# Substitutions in an antibody Fv against a GNAT family N-acetyltransferase

The target is a GNAT family N-acetyltransferase from the Terrabacteria group.

Target sequence: MISRFLADESYWAEGRPRDLVERSIANSLNLGLYEDDRQLGFARVVTDRATFAWICDVLILSEARGKGLGTWLMECVIDHPDLHGLRRFMLVTRDAHEVYRRVGFTELPYPSRIMVRQDRSTSG

Starting Fv, with heavy (H:) and light (L:) chains each numbered sequentially: VH: EVQLQQSGTVLARPGASVKMSCEASGYDFTVQYFHWVKQRPGQGLEWIGAIRLRSGITSYIQKFKGKAKLTAVTSTTSVYMELSSLTNEDSAVYYCTLRSFVEEQAYWGQGTLVTVSA VL: EIVLTQSPVTLSVTPGDSVSLSCRASRDDMLPVHWFQQTSHESPRLLIKYLNKRNSGIPSRFSGSGSGTDFTLSINSVETEDFGMYFCQQSGLWSATFGGGTKLEIK

The predicted pose of the binder on its target:
């Protein structure tokens, strides 16, 4: 099943322009976690649906944390039909390593083989 | 403690099918991949395929596509492998195994011996 | 598909000898190698994980190394309990490959 939902105010409230948020969502695979009509969580995946996926945003509202929802949302991501058979999933996390380990992520076995090109933060 | 309990020895005739089981206990396996491995007497380990318990999503090496069929039952934390069109080449011990990424461990069942003879 | 080639196929040694077992991948997929030991009729057990990390309870005489496509399991001062089969493995989430194995036997 393919699910696509718009990102909510927490993403927007971090100062990112609305048109940039909309463009990122339009070019990503999106999953929403709901309780009735209230969105409790969101995941955004940048992918070619063929070779790899980059997990960009994984958010659970603070009042919904501690209930295993982060792990469940990630289960939905890794089991998504369009992501089946991908060679590589990647993400960056500050402090949620255990959530991702539960669904099979590990730290890089060869960190020196991953390179980044990075500029300063946006003008503003 | 994690334990993988496999079904017992099978004696089968050529052309038949067999279905063997692997029941997991001592851990929440909904997010884990169960793998099946073949070992003929005096030979090495040959990976067959994997199944994710909750989703039933499977992956097979090409050699075993159409030969092996993996299924899962979440309520009993069990996975199954059916081998079809048996020949003498299918006589082997078949292991189920899983890797825990959180515990950084590998767990193996005790093996199911399949003997195919006329 | 990736092939792991182990050499030698059989290695005959006397207890106390030090040995190296080779595993070569047919391509560099940036995947770690794991090593399994199988003695007698028991299920394989994890010996070395993620290239060079010993699993819990594994004696320090075992070590792993390598990079790219060439990987090595080293055993310093082989003990009688070490005789058996050794397999290298690469795996992803839903796929895996084993090498053909190296039999370590008493000379």
């Amino acid at each position: 099943m393919i699910s696509r939902f718009l990102a909510d105010e927490s993403y927007w409230a971090e100062g990112r322009p609305r048109d940039l948020v909309e463009r990122s969502i339009a070019n990503s695979l999106n999953l929403g976690l709901y309780e009735d009509d209230r969105q409790l969580g969101f995941a955004r995946v940048v992918t070619d649906r063929a070779t790899f996926a980059w997990i960009c945003d994984v958010l659970i509202l603070s009042e919904a944390r501690g209930k295993g929802l982060g792990t469940w949302l990630m289960e939905c991501v890794i089991d998504h039909p369009d992501l089946h058979g991908l060679r590589r999933f990647m993400l960056v996390t500050r402090d949620a390593h255990e959530v991702y380990r539960r669904v099979g992520f590990t730290e890089l076995p060869y960190p020196s083989r991953i390179m980044v090109r990075q500029d300063r933060s946006t003008s503003g | 403690e994690v334990q993988l309990q496999q079904s017992g020895t099978v004696l089968a005739r050529p052309g038949a099918s067999v279905k063997m089981s692997c029941e997991a206990s001592g851990y929440d396996f909904t997010v884990q991949y169960f793998h099946w491995v073949k070992q003929r007497p005096g030979q090495g380990l040959e990976w067959i395929g994997a199944i994710r318990l909750r989703s039933g999503i499977t992956s097979y090496i090409q050699k075993f596509k159409g030969k092996a069929k993996l299924t899962a039952v979440t309520s009993t934390t069990s996975v199954y492998m059916e081998l079809s069109s048996l020949t003498n080449e299918d006589s082997a011990v078949y292991y189920c195994t899983l890797r825990s990424f959180v515990e950084e461990q590998a767990y193996w069942g005790q093996g199911t011996l399949v003997t195919v003879s006329a | 598909e990736i092939v792991l080639t182990q050499s030698p196929v059989t290695l005959s040694v006397t207890p106390g000898d030090s040995v190296s077992l080779s595993c070569r991948a047919s391509r560099d997929d940036m995947l770690p190698v794991h090593w399994f030991q199988q003695t007698s009729h028991e299920s394989p057990r994890l010996l070395i994980k993620y290239l060079n990390k010993r699993n819990s309870g594994i004696p320090s005489r075992f070590s792993g190394s390598g990079s790219g496509t060439d990987f090595t399991l080293s055993i310093n001062s082989v003990e009688t309990e070490d005789f058996g089969m050794y397999f290298c493995q690469q795996s992803g989430l839903w796929s895996a490959t084993f090498g053909g194995g190296t039999k370590l036997e008493i000379k």

All structures and outcomes here come from computation, and none has been measured.

## The CDR2 loops

Step 1 is L:Leu51Asn in CDR-L2, where the leucine only grazes target Tyr110. After this substitution, the binder is predicted to gain affinity over the starting design, and it becomes the running best. The asparagine hydrogen bonds to Tyr110, and framework residue L:Ser67 now rests against the same tyrosine. A small amide probably makes better use of this partly polar neighbour than a leucine, whose side chain cannot hydrogen bond.

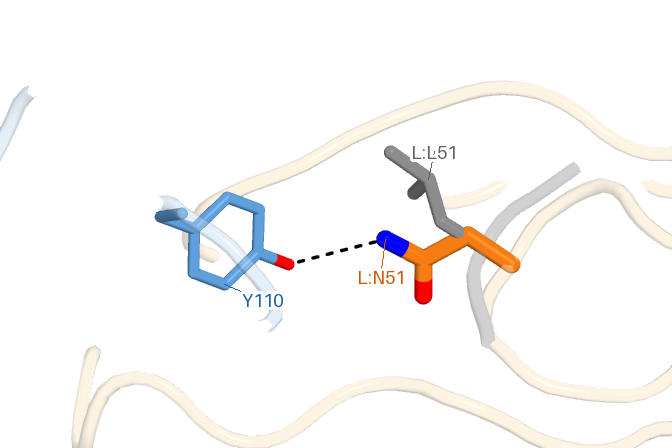
L:Leu51Asn beside target Tyr110, with the old side chain in gray, the new one in orange and the target in blue. Only one of the repeated predictions is pictured each time, with dashes for its possible hydrogen bonds; the text follows the consensus of the predictions, so the two can differ.

Step 2 is H:Ser55Ala in CDR-H2, at a serine in marginal contact with target Asp79. The variant shows essentially unchanged predicted binding and is not kept. Alanine is just as loosely engaged with Asp79, which suggests that the hydroxyl contributes little in this design.

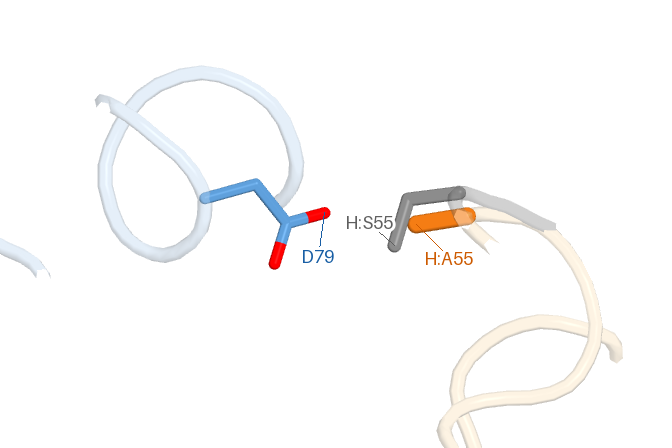
H:Ser55Ala next to target Asp79.

## CDR-L1 and CDR-L3

Step 3, L:Pro32Ile, replaces a CDR-L1 proline that lies against target Pro109. In the predictions it appears neutral, so the proline stays. Isoleucine keeps the Pro109 contact while others shift: L:Asp29 and L:Met30 reach target Arg88, H:Phe101 meets target Val103, and L:Leu93 leaves target Gly104. The rearrangement seems to bring no net benefit.

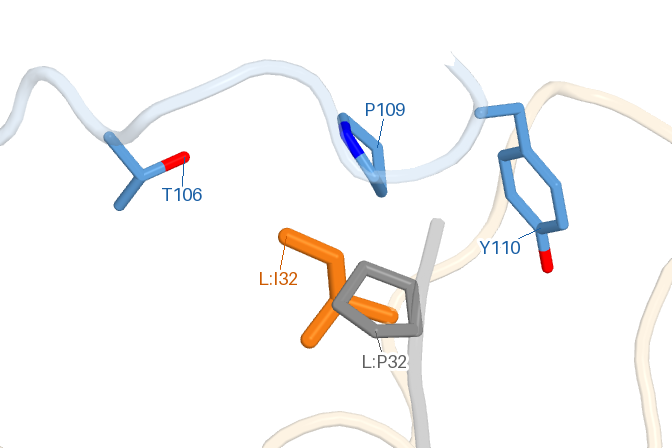
L:Pro32Ile with target Thr106, Pro109 and Tyr110.

Step 4 is L:Trp94Arg in CDR-L3, where the tryptophan leans on target His84. This leaves modelled affinity about where it is, and the running best stands. Arginine hydrogen bonds to His84, while H:Arg52 picks up target Ile78 and H:Phe101 picks up target Thr106. The polar contact may roughly repay the loss of aromatic packing.

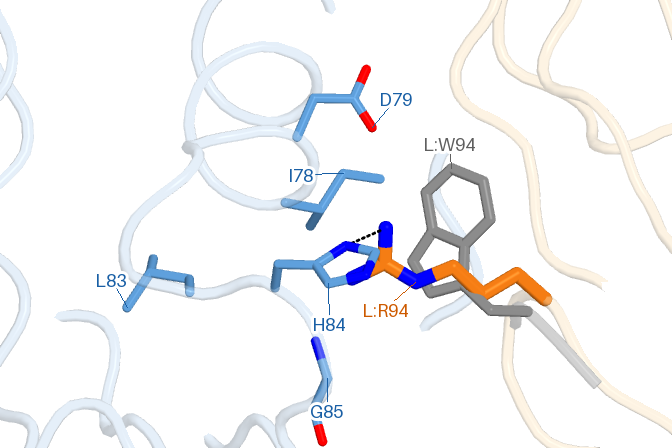
L:Trp94Arg among target Ile78, Asp79, Leu83, His84 and Gly85.

## The charged patches and their neighbours

Step 5 combines H:Arg52Lys, H:Arg54Gln and H:Val102Ile. The CDR-H2 arginines form salt bridges to an acidic target helix, H:Arg52 with Glu75 and Asp79, and H:Arg54 with Glu75. H:Val102, in CDR-H3, sits against target Glu98, Arg101 and Arg102. With these substitutions, the binder is expected to lose affinity relative to the running best, and they are dropped.

The lysine bridges only to Asp79, the glutamine finds no lasting partner, and L:Leu93 loses target Gly104. The isoleucine touches the same residues as the valine. Lost charge pairing with Glu75 is a likely cause, although no substitution is tested alone.

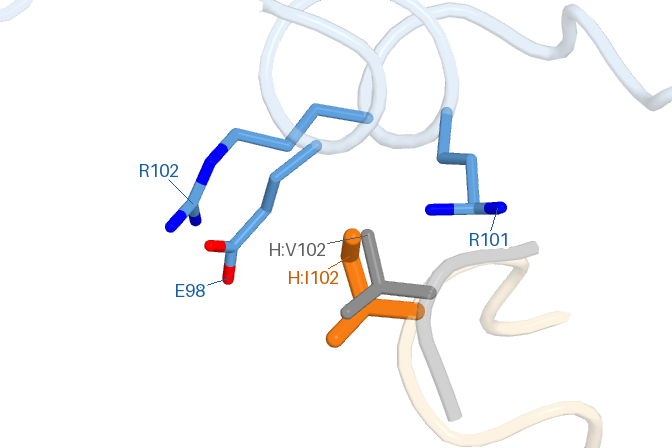
H:Val102Ile facing target Glu98, Arg101 and Arg102.

Step 6 brings together H:Thr58Asp in CDR-H2 with L:Asp29Tyr and L:Leu31Phe in CDR-L1. H:Thr58 has no consistent target contact, L:Asp29 forms a salt bridge with target Arg87, and L:Leu31 brushes target Tyr110. The variant shows far poorer predicted binding and is discarded. It cannot be placed reliably on the target, so there are no new contacts to read. Removing the charge opposite Arg87 could matter, but so could either of the other changes.

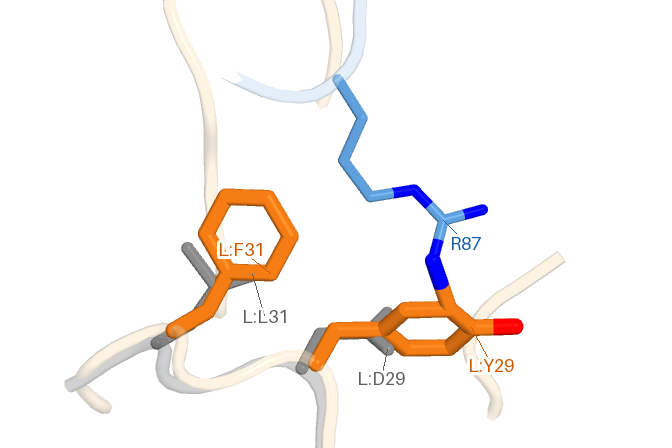
L:Asp29Tyr and L:Leu31Phe, shown with target Arg87.

Step 7 consists of H:Arg54Thr, L:Asp29Asn and L:Leu31Lys. The old residues respectively pair with target Glu75, pair with target Arg87 and skim target Tyr110. In the computed comparison, the set appears to compromise binding severely, and none of it is retained. Again no trustworthy complex emerges. Neutralizing salt-bridge partners on both chains while adding a positive charge to a loop that faces arginines plausibly spoils the electrostatic match.

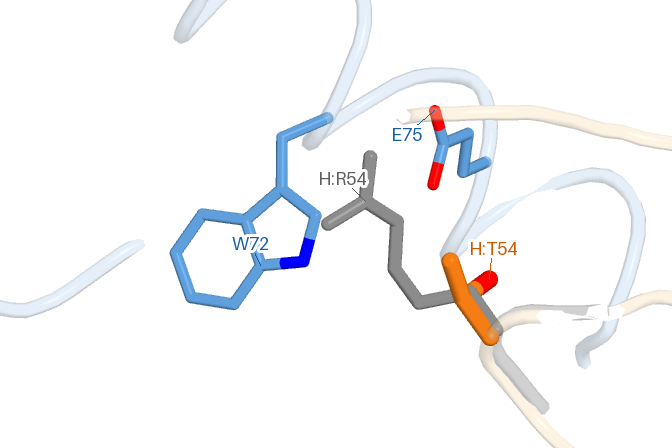
H:Arg54Thr near target Trp72 and Glu75, with the variant laid onto the earlier design's pose.

Step 8 is L:Met30Phe, at a CDR-L1 methionine resting on target Arg113. Predicted affinity stays about level, so methionine remains. The ring spreads across target Leu108, Pro109, Tyr110, Arg113 and Ile114, while H:Ile57 trades target Asp79 for His84. There seems to be room for an aromatic side chain here, but a broader footprint need not be a more favorable one.

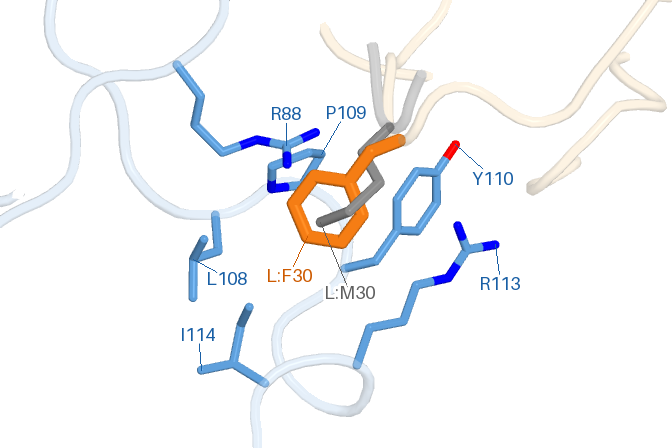
L:Met30Phe amid target Arg88, Leu108, Pro109, Tyr110, Arg113 and Ile114.

Step 9 joins H:Tyr33Leu, H:Ile57Thr and L:Asp28Ile. H:Tyr33 in CDR-H1 lightly touches target Ile78 and Val103, H:Ile57 in CDR-H2 lies against target Asp79, and L:Asp28 in CDR-L1 forms a salt bridge with target Arg113. After these substitutions, the binder is predicted to suffer a large loss in affinity, and the running best is unchanged. Its position on the target is too uncertain to assign contacts. The missing charge opposite Arg113 is one suspect, but the heavy-chain changes may contribute too.

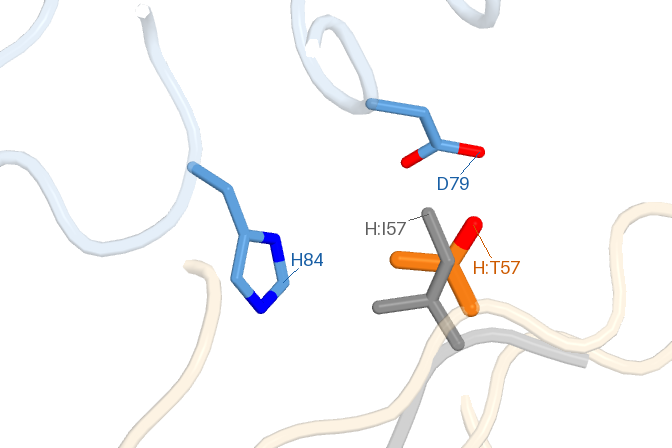
H:Ile57Thr alongside target Asp79 and His84.

## Along CDR-L1

Step 10 is L:Leu31Arg alone, at the leucine that just reaches target Tyr110. The variant shows much poorer modelled binding and is set aside. It has no dependable binding geometry, and the leucine's faint contact does not explain so large an effect. Phenylalanine, lysine and arginine here all accompany the same outcome, though only arginine is isolated. Leucine may support the shape of the loop, and a positive charge may also be unwelcome near the target's arginines.

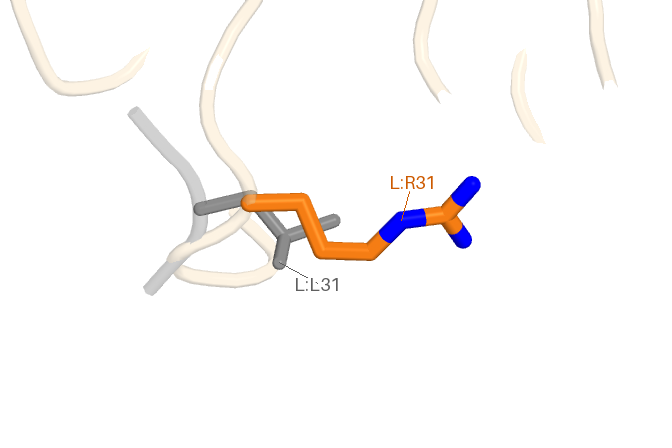
L:Leu31Arg, with no target residue near enough to be drawn.

Step 11, L:Asp28Ser, changes the aspartate paired with target Arg113. According to the predictions it appears to compromise binding, so aspartate is retained. Serine still hydrogen bonds to Arg113, but a neutral hydroxyl probably cannot replace the attraction of a carboxylate. That reading also fits step 9, which removes the same charge.

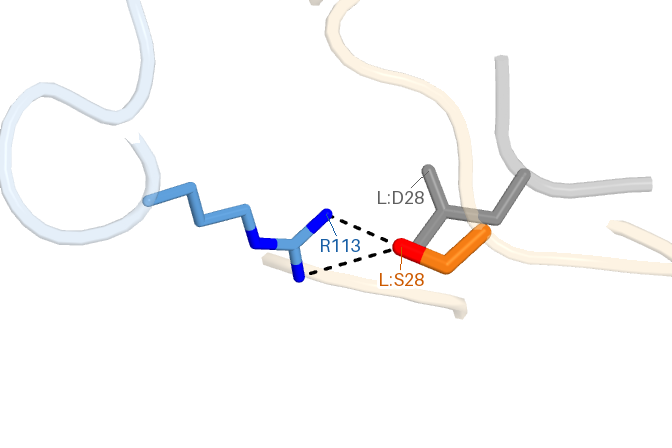
L:Asp28Ser opposite target Arg113.

Step 12 is L:Pro32Val, at the proline that sits on target Pro109. It improves predicted affinity and joins L:Leu51Asn in the running best. Valine keeps Pro109, L:Asp29 gains a salt bridge to target Arg88, and L:Met30 settles against target Arg88 and Tyr110. Meanwhile H:Val102 loses target Arg101 and L:Leu93 loses target Gly104.

Isoleucine also brings in Arg88 in step 3 without a predicted gain, so those contacts alone are not the explanation. The smaller valine may simply fit better, perhaps letting L:Met30 reach Tyr110.

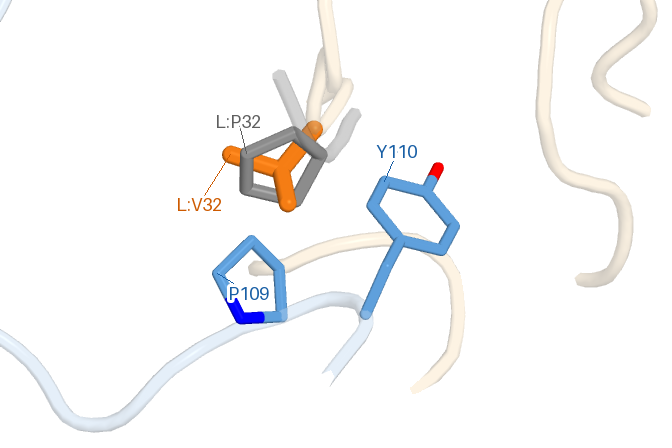
L:Pro32Val by target Pro109 and Tyr110.

## CDR-L3 and the heavy-chain loops around target Ile78

Step 13 is L:Ala96Leu, at a CDR-L3 alanine with no regular partner on the target. Computed affinity is on a par with the running best, which stays as it is. Leucine finds no partner either. Elsewhere, H:Tyr33 hydrogen bonds to target Asp79, H:Arg54 and L:Asp29 pack against target Glu75 and Arg87 respectively, and L:Tyr50 loses target Thr106. These indirect shifts apparently add up to little.

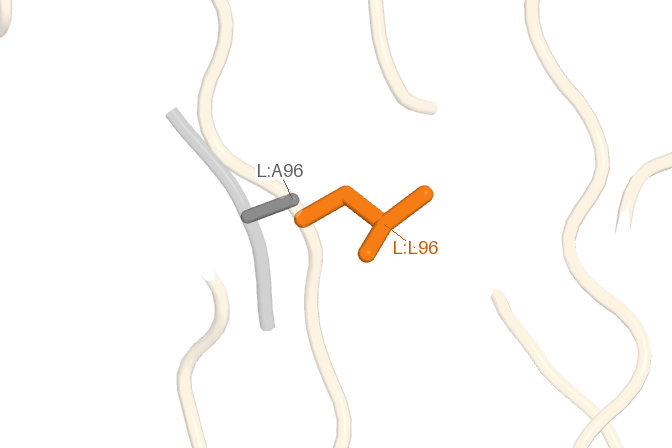
L:Ala96Leu, with no target residue within drawing range.

Step 14 is H:Tyr33Phe, where the tyrosine now makes only glancing contact with target Ile78 and Asp79. The variant shows better predicted binding and becomes the running best. Phenylalanine packs against Ile78. Removing the hydroxyl probably lets the ring settle onto this hydrophobic side chain without the cost of burying a polar group.

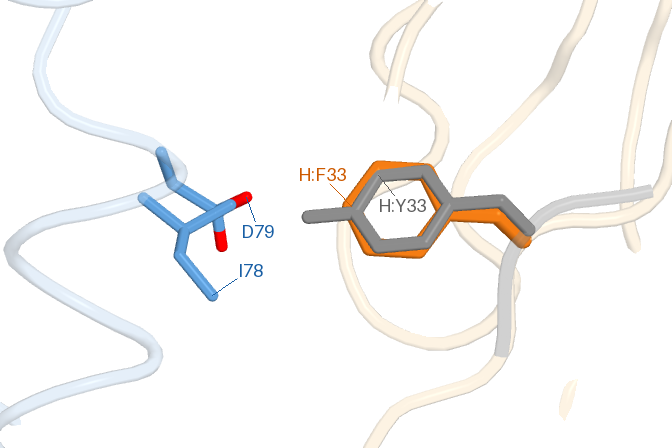
H:Tyr33Phe with target Ile78 and Asp79.

Step 15 combines H:Asp28Thr, H:Ile57Val and L:Ala96Leu. Neither H:Asp28, in CDR-H1, nor L:Ala96 holds a target contact, while H:Ile57 rests on target Asp79. After these substitutions, the binder is expected to gain affinity over the running best, and all three are carried forward.

Valine keeps Asp79, and the other new side chains still have no stable partner. H:Phe101 gains target Val103, and L:Trp94 hydrogen bonds to the backbone of target Ile78. The benefit may come from a subtle reseating of the loops. L:Ala96Leu is neutral alone in step 13, but no single substitution can be credited here.

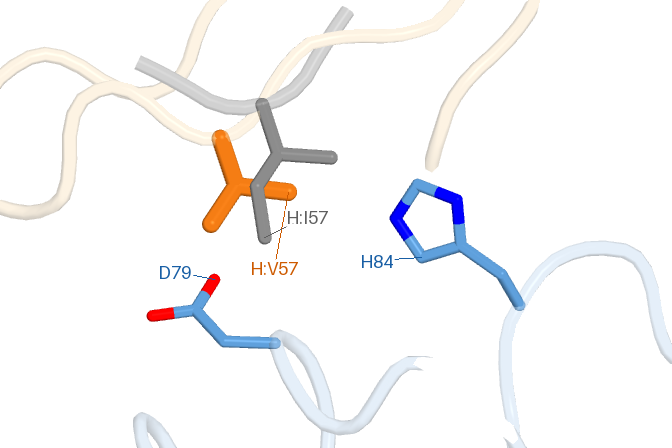
H:Ile57Val near target Asp79 and His84.

## The interface as a whole

The best design overall comes from step 15 and carries H:Asp28Thr, H:Tyr33Phe, H:Ile57Val, L:Pro32Val, L:Leu51Asn and L:Ala96Leu. It is predicted to bind far better than the starting Fv, and its interface is modelled with confidence.

Final sequence: VH: EVQLQQSGTVLARPGASVKMSCEASGYTFTVQFFHWVKQRPGQGLEWIGAIRLRSGVTSYIQKFKGKAKLTAVTSTTSVYMELSSLTNEDSAVYYCTLRSFVEEQAYWGQGTLVTVSA VL: EIVLTQSPVTLSVTPGDSVSLSCRASRDDMLVVHWFQQTSHESPRLLIKYNNKRNSGIPSRFSGSGSGTDFTLSINSVETEDFGMYFCQQSGLWSLTFGGGTKLEIK

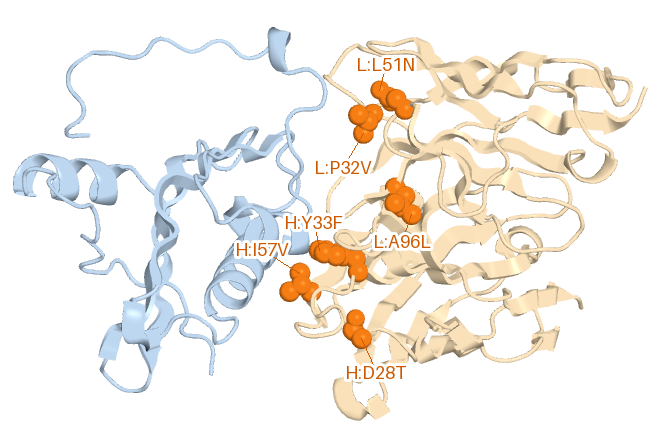
The whole final complex, with the target in pale blue, the binder in pale orange and side chains that differ from the start as orange spheres.

The predictions favor a binder that matches two oppositely charged patches. H:Arg52 and H:Arg54 supply positive charge to the target helix bearing Glu75 and Asp79. L:Asp28 supplies negative charge to target Arg113, and L:Asp29 does so to target Arg87 and Arg88. The evidence is cleanest for L:Asp28, the only one of these changed on its own.

Around those charges, the predictions favor well-fitted side chains: phenylalanine at H:33 against target Ile78, a compact valine at L:32 against target Pro109, and a hydrogen-bonding asparagine at L:51 beside target Tyr110. H:Phe101 and H:Val102 add hydrophobic packing along target Arg102 to Gly104. Alanine at H:55, phenylalanine at L:30 and arginine at L:94 are tolerated without predicted benefit.

They argue against neutralizing the salt-bridging residues and against replacing L:Leu31, especially with a positive residue, however slight its side-chain contact looks.